Engineer: The starting design is a 66-residue minibinder against an SGNH hydrolase-type esterase domain-containing protein from unclassified Limnohabitans.

Target: MQKHHAWQTMMFVWGRMGLLWLAGLSIAGPGFARCLVMGDSIAQGAGAHAPHCRVMAEKGITTQDWVRRFGVSVERDAHTLDVVLISLGSNDGQNANATNLFKARSLLAQAKTVIWIAPGPKYPARSQILGVAREFGDVVYERPVEQMQDDGVHFDQMGYKRMASVLARY

Starting binder: MDYSEEEIEELLKDKNLAKEIGKKILKKISKNSSSAEEFDNIEITEEDVKYFKNFLRVKLRKRREK

This is the structural model for those sequences.
């Protein structure tokens, strides 16, 4: 019961010292998460090596499902983003669709720089992604194939770290 | 698309022209798809106009940055 009275007295004293401390906190301001790593399991892997970025990724997600589940929040917040790293399209299969990739990209219209991690030659979506990136003037980053695992899909931790390092170039 | 800043601003005012440009861009991209024949007649909805206007805003911004 008396704990509250002593706590408030200490808060008052620390409140004045905390005022100086809050001035220091003002320097650390609300500028977090000016980068986004988005998309499928490749983006999830890269995002693990970009701890200061927002990560909006899900293993196995298609472009259409990504837009449906994350599109509203991404469009709302895109104006805060300096750089976005995208891996999408590899899971679209025979339903690969330039319209869905275009829609996903257009939601980022207010973001400053957009970088695509391009899927490899075996993926139907590759040519569509290159076309979308060309039309928007985006950066295309080729996967570090020397770090690809035996499944031909995923990468070792060095591969994902190299992907994440691209964010710092922009 | 190699439009001037003024031309892009005019396209942003006319949603029918924005739809026509968006259709041409999507057809160009889709020709490289493995299922390109199925997308030969791309449908453009009223909701899709937003996406094409967003594309035009990106082009306008990049013009102004030069």
């Amino acid at each position: 019961m008396q704990k509250h009275h002593a706590w408030q007295t200490m808060m008052f004293v620390w409140g004045r010292m905390g005022l100086l401390w809050l001035a220091g906190l003002s320097i650390a301001g609300p500028g977090f998460a000016r980068c986004l790593v988005m998309g499928d399991s490749i983006a999830q892997g890269a995002g693990a090596h970009a701890p200061h970025c927002r990560v909006m990724a899900e293993k196995g997600i298609t472009t259409q499902d990504w837009v449906r589940r994350f599109g509203v929040s991404v469009e709302r917040d895109a104006h805060t983003l300096d750089v976005v790293l995208i891996s999408l399209g590899s899971n679209d299969g025979q339903n690969a669709n330039a319209t869905n990739l275009f829609k996903a990209r257009s939601l980022l219209a207010q973001a400053k720089t957009v970088i695509w991690i391009a899927p490899g030659p075996k993926y139907p979506a590759r040519s569509q992604i290159l076309g979308v990136a060309r039309e928007f003037g985006d950066v295309v980053y080729e996967r570090p194939v020397e770090q690809m695992q035996d499944d031909g899909v995923h990468f070792d931790q060095m591969g994902y770290k190299r992907m994440a390092s691209v964010l710092a170039r922009y | 698309m190699d439009y001037s800043e003024e031309e892009i601003e005019e396209l942003l005012k006319d949603k029918n022209l924005a739809k026509e440009i968006g259709k041409k861009i999507l057809k160009k991209i889709s020709k490289n798809s493995s299922s390109a024949e199925e997308f030969d007649n791309i449908e453009i909805t009223e909701e899709d106009v937003k996406y094409f206007k967003n594309f035009l805003r990106v082009k306008l911004r990049k013009r102004r940055e030069k």

How does it sit?

Analyst: Binder helix 2 lays Ile25, Leu26 and Ile29 around target Phe102, which helix 4 also meets through Tyr51, Phe52 and Phe55. Binder Lys28, Asp48 and Lys50 form salt bridges with target Glu135, Lys103 and Glu75, respectively. Residues we name up to 66 are the binder's, and higher numbers are the target's.

All structures and outcomes here come from computation, not from measurement. Each round is compared with the template, the best design so far.

Engineer: Round 1 changes Ser30 to Met, Phe55 to Tyr and Arg61 to Ala. Ser30 grazes target Ala98, Phe55 rests against Phe102, Glu135 and Phe136, and Arg61 hydrogen-bonds to the Ala109 and Ala111 backbone. What happens?

Analyst: Computed binding goes down. Met30 meets Asn97 and Ala98, and Tyr55 adds a hydrogen bond to Glu135, but positions 59 and 61 lose their backbone bonds, which may outweigh those gains.

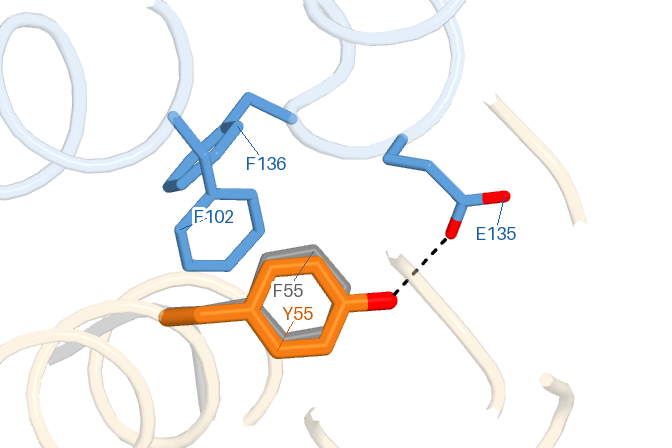
Phe55 to Tyr, old side chain gray and new orange, with target Phe102, Glu135 and Phe136 in blue. These views use one predicted model apiece and draw its polar contacts as dashes; some don't hold up in repeat predictions, and the text doesn't count them.

Engineer: What about Ile29 to Thr with Phe55 to Met? Ile29 nestles among target Ala98, Phe102, Gln128, Gly131, Val132 and Glu135.

Analyst: The pair is expected to hurt. Met55 keeps its neighbors, but Thr29 loses Phe102, Val132 and Glu135, and the Asp48 salt bridge disappears. Small, polar threonine probably fills this largely nonpolar hollow poorly.

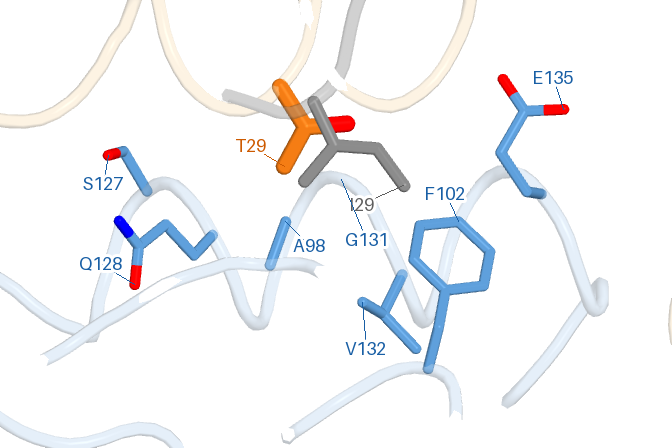
Ile29 to Thr among target Ala98, Phe102 and Val132.

Engineer: And Leu26 to Ile with Lys28 to Arg? Leu26 touches target Ala98 and Phe102, while Lys28 pairs with Glu135.

Analyst: This is computed to be strongly unfavorable. No reliable bound arrangement emerges, so contacts cannot explain why such conservative mutations cost so much.

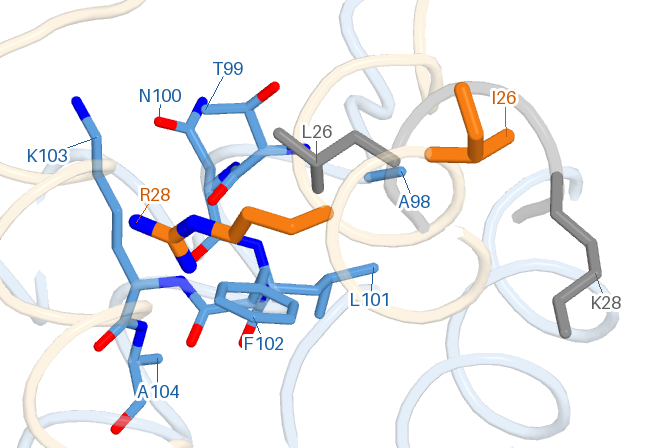
Leu26 to Ile and Lys28 to Arg, overlaid on the template's pose near target Ala98 and Phe102.

Engineer: Round 4 changes the salt-bridging Lys28 to Ser, and Ile42 to Val in a loop with no steady target contact.

Analyst: That is predicted to be harmless, though the template stays. Ser28 only brushes target Arg134 and Glu135, suggesting that this salt bridge is dispensable.

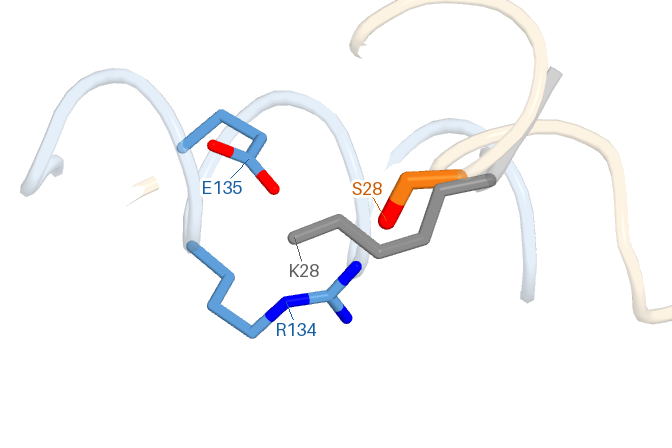
Lys28 to Ser beside target Arg134 and Glu135.

Engineer: Next come Ile25 to Val, Asn32 to Asp and Lys59 to Pro. Ile25 contacts target Phe102 and Glu135, loop residue Asn32 skims Ser127, and Lys59 bonds to the Glu135 backbone.

Analyst: They are expected to reduce affinity. Val25 keeps only Phe102, and Asp32 and Pro59 make no lasting contact. Proline may distort helix 4, since Arg61 loses its backbone bonds and nearby contacts rearrange.

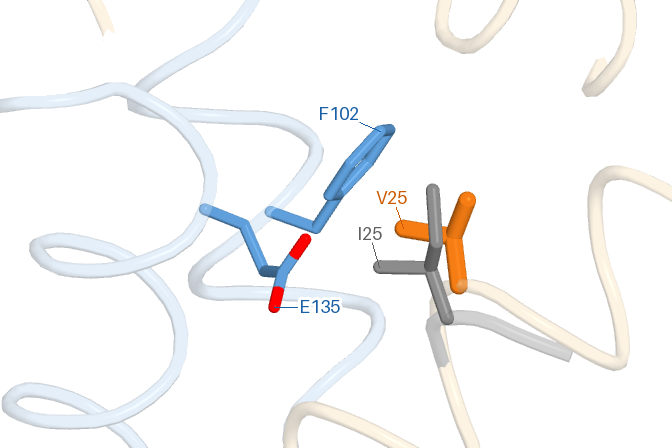
Ile25 to Val near target Phe102 and Glu135.

Engineer: How about Ile25 to Gln, Phe55 to Tyr and Lys59 to Arg, all at positions touching target Glu135?

Analyst: Computed binding goes down. Tyr55 hydrogen-bonds to Glu135 and Arg59 forms a salt bridge with it, but Gln25 leaves Phe102. Added polar bonds seem not to repay the lost nonpolar packing.

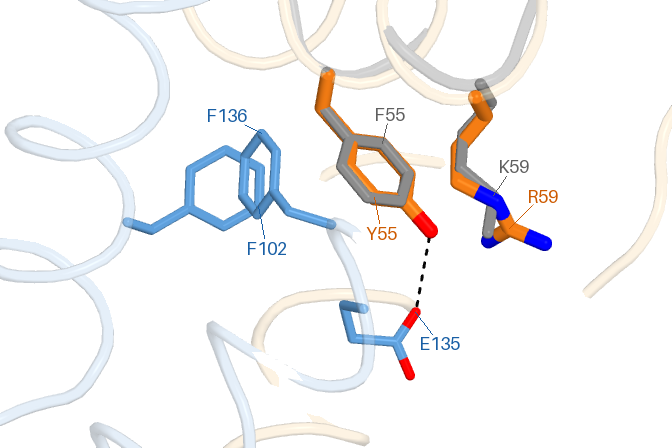
Phe55 to Tyr and Lys59 to Arg with target Phe102, Glu135 and Phe136.

Engineer: Round 7 takes Tyr51 to Trp and Phe52 to Lys. Both original rings touch target Phe102, and Tyr51 also reaches Lys103, Ser106 and Leu107.

Analyst: This is predicted to be very harmful, and the binder's placement becomes uncertain. Extra bulk, a charge beside Phe102, or both could disrupt the aromatic cluster.

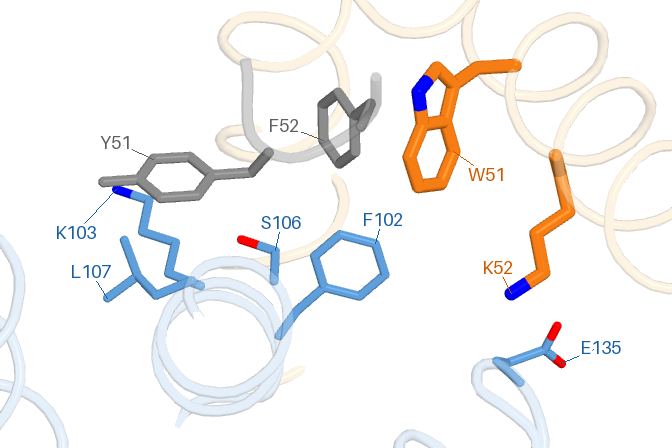
Tyr51 to Trp and Phe52 to Lys, overlaid on the template's pose near target Phe102 and Ser106.

Engineer: What of Ser4 to Thr, Ile25 to Leu and Leu26 to Ile? Ser4 is in a loop off the interface, and the others flank target Phe102.

Analyst: Computed binding is about level, and the mutations are not kept. Leu25 and Ile26 preserve the contacts, as similar hydrophobic side chains often do. That casts suspicion on Arg28 in round 3, although the backgrounds differ.

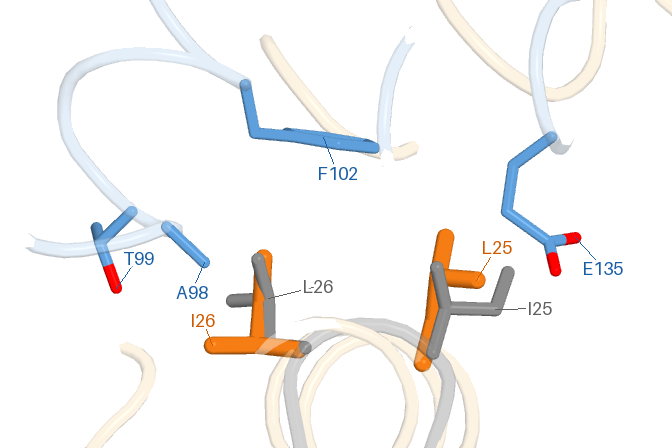
Leu26 to Ile and Ile25 to Leu near target Ala98, Phe102 and Glu135.

Engineer: Round 9 combines Ile29 to Phe, Asp48 to Ile and Phe55 to Ile. Asp48 pairs with target Lys103, and the others border Phe102 and Glu135.

Analyst: Computed binding goes down sharply, leaving no trustworthy complex. Crowding at 29, the missing charge at 48 and the missing ring at 55 are all plausible causes.

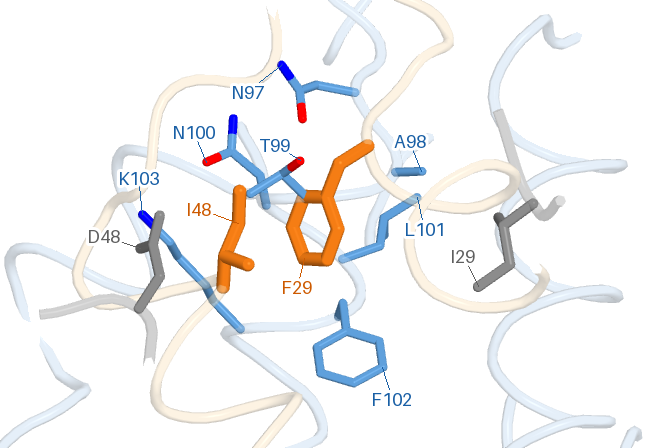
Ile29 to Phe and Asp48 to Ile, overlaid on the template's pose near target Ala98, Phe102 and Lys103.

Engineer: And Ile25 to Leu, Lys28 to Ile and Ile29 to Val, where helix 2 leans on target Glu135?

Analyst: These are expected to hurt. Leu25 holds only Phe102, Ile28 hardly reaches the target, and Val29 loses Phe102, Gln128 and Glu135. Since positions 25 and 28 tolerate some change, the shorter valine is the likeliest cause.

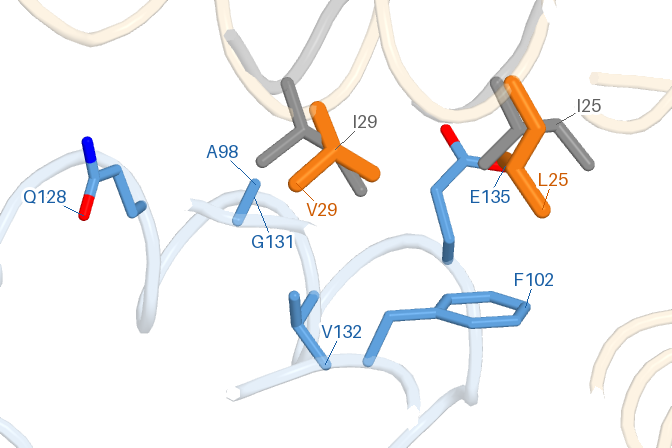
Ile29 to Val and Ile25 to Leu among target Phe102, Gln128 and Val132.

Engineer: Round 11 brings Ile42 to Tyr, Tyr51 to Gln and Phe55 to Trp. Ile42 is off the interface, while both original rings adjoin target Phe102.

Analyst: The set is computed to be highly unfavorable, with no dependable docking. Removing one ring and enlarging another may spoil the fit around Phe102.

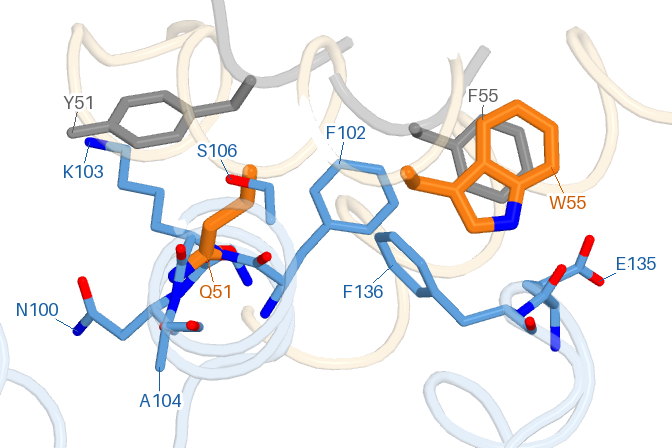
Tyr51 to Gln and Phe55 to Trp, overlaid on the template's pose near target Phe102, Ser106 and Phe136.

Engineer: Suppose Ile29 to Thr and Phe55 to Met return, joined by Arg61 to Glu, where arginine bonds to the target backbone at Ala109 and Ala111?

Analyst: That is expected to reduce affinity greatly, and the binding mode is unresolved. Only Glu61 differs from round 2, so it accounts for the further drop. Its carboxylate cannot donate hydrogen bonds and may repel backbone carbonyls.

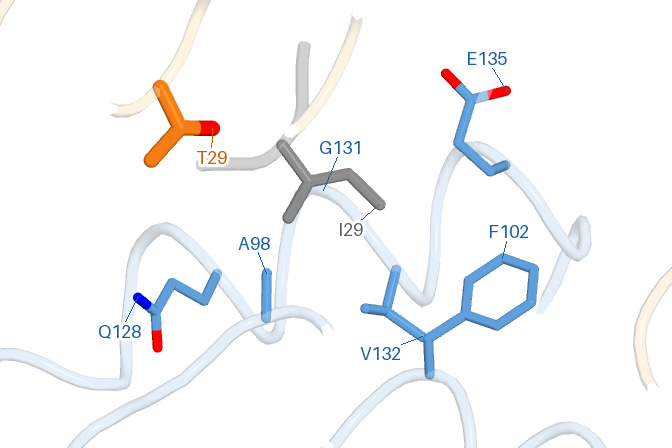
Ile29 to Thr, overlaid on the template's pose near target Ala98, Phe102 and Val132.

Engineer: Round 13 changes Ile29 to Met and Phe52 to His, both neighbors of target Phe102.

Analyst: The pair is predicted to be harmful. His52 still meets Phe102, but Met29 gives up Ala98, Gln128 and Gly131. Isoleucine's branched shape may fit best, though histidine's polarity could also matter.

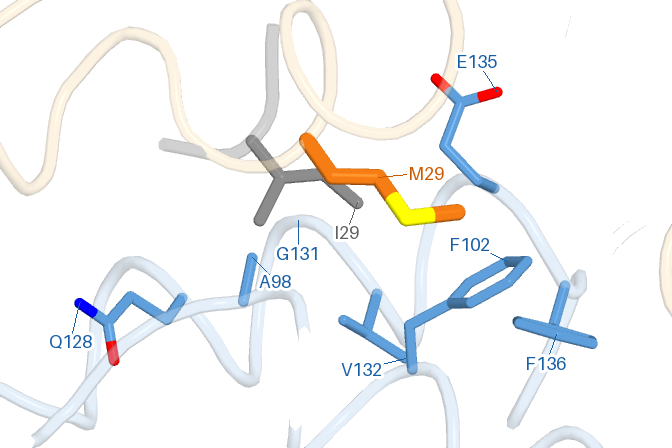
Ile29 to Met among target Ala98, Phe102, Gln128 and Gly131.

Engineer: What about Asn54 to Leu and Lys59 to His? Asn54 lies against target Ser106 and Ala109, hydrogen-bonding to Glu75 and the Ser106 backbone. Lys59 bonds to the Glu135 backbone.

Analyst: They are computed to be roughly neutral, so the template stands. Leu54 keeps the packing without the hydrogen bonds, and His59 retains the backbone bond. A new backbone hydrogen bond between Tyr51 and Ser106 may compensate.

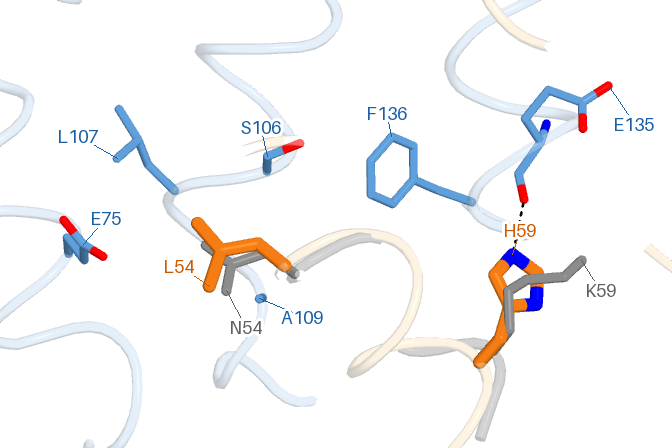
Asn54 to Leu and Lys59 to His with target Glu75, Ser106 and Glu135.

Engineer: Next are Leu26 to Val and Ser33 to Asp. Leu26 covers target Ala98 and Phe102, and loop residue Ser33 grazes Gln128.

Analyst: Computed binding goes down. Val26 touches Thr99 instead, and Asp33 has no stable partner. Valine is probably too short to reach Phe102 as leucine and isoleucine can.

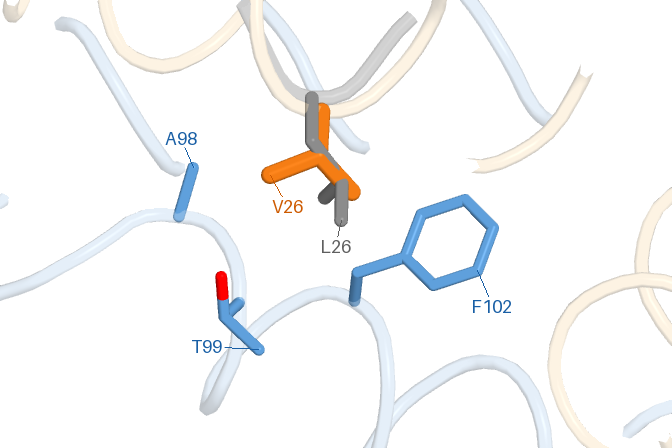
Leu26 to Val beside target Ala98, Thr99 and Phe102.

Engineer: Round 16 has Glu10 to Lys, Phe39 to Tyr and Lys50 to His. Glu10 in helix 1 and Phe39 in helix 3 lack steady target contacts, while Lys50 pairs with Glu75.

Analyst: This is expected to enhance affinity and becomes the template. Tyr39 hydrogen-bonds to the target Ala98 backbone, His50 rests on Glu75 and hydrogen-bonds to it, and Lys10 stays off the interface. The added hydroxyl plausibly supplies a new anchor, but no mutation is isolated.

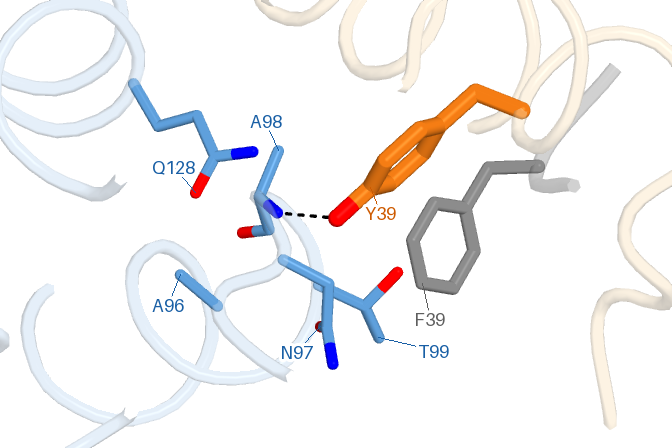
Phe39 to Tyr near target Asn97, Ala98 and Thr99.

Engineer: On that template, what about Phe55 to Ile, Arg61 to Lys and Lys62 to Glu? Phe55 spans target Phe102 and Phe136, Arg61 bonds to the backbone at Ala109 and Ala111, and Lys62 at Gly137.

Analyst: They are expected to hurt badly, and the binder cannot be placed with confidence. Losing the ring while altering both hydrogen-bond donors may loosen helix 4 from the target.

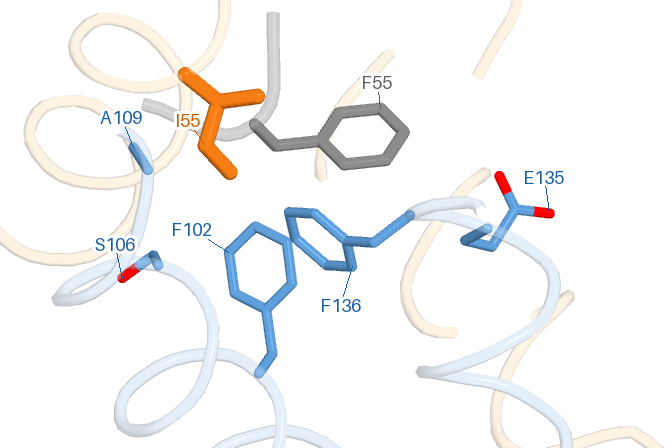
Phe55 to Ile with target Phe102, Glu135 and Phe136.

Engineer: And Tyr51 to Glu with Phe55 to Ile, where both rings contact target Phe102?

Analyst: Computed binding goes down steeply, with no credible geometry to inspect. The likely cost is stripping aromatic cover from Phe102 while putting a charge beside it.

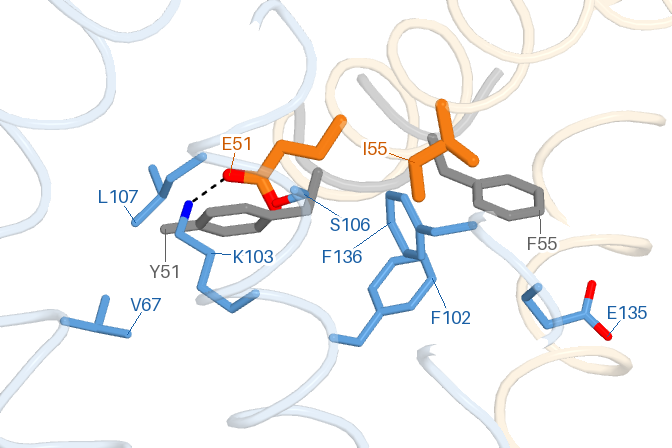
Tyr51 to Glu and Phe55 to Ile near target Phe102, Leu107 and Phe136.

Engineer: Round 19 changes Asp48 to Glu and Val58 to Met in helix 4. Asp48 pairs with target Lys103, and Val58 touches Ala109 and Phe136.

Analyst: The pair is predicted to be helpful and is carried forward. Glu48 keeps the salt bridge and now also lies against Lys103, while Met58 retains valine's partners. The longer side chains may fit more snugly, even though Arg61 releases Ala111 and Lys62 releases Gly137. Either mutation could be responsible.

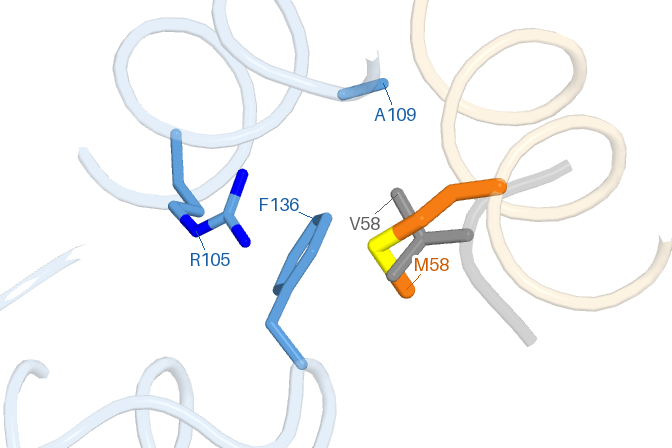
Val58 to Met beside target Arg105, Ala109 and Phe136.

Engineer: Which design comes out best overall?

Analyst: The one from round 19, which has a confidently modelled interface and better predicted binding than the start. It carries Glu10 to Lys, Phe39 to Tyr, Asp48 to Glu, Lys50 to His and Val58 to Met.

Final binder: MDYSEEEIEKLLKDKNLAKEIGKKILKKISKNSSSAEEYDNIEITEEEVHYFKNFLRMKLRKRREK

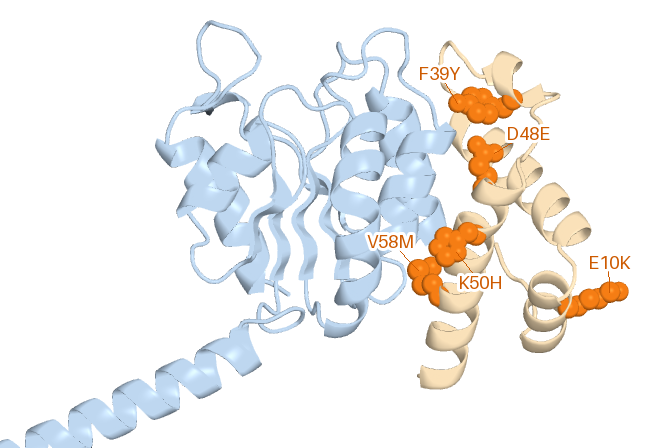
The whole final complex, target pale blue and binder pale orange, with side chains that differ from the start as orange spheres.

Engineer: So what does this target want from a binder?

Analyst: The predictions favor a close hydrophobic fit around target Phe102: isoleucine at binder position 29, leucine or isoleucine at 25 and 26, and the rings of Tyr51, Phe52 and Phe55. Around that core they favor Tyr39 bonding to the target Ala98 backbone, Glu48 pairing with Lys103, His50 meeting Glu75, nonpolar Met58 against Ala109 and Phe136, and a hydrogen-bond donor such as Arg61. The polar bonds of Lys28 and Asn54 appear more negotiable.

They disfavor shortening the core's aliphatic side chains, replacing its rings, introducing polarity or charge there, and placing an acid at 61. Most of this is inferred from grouped mutations, but the variants that add polar bonds to target Glu135 never come out ahead.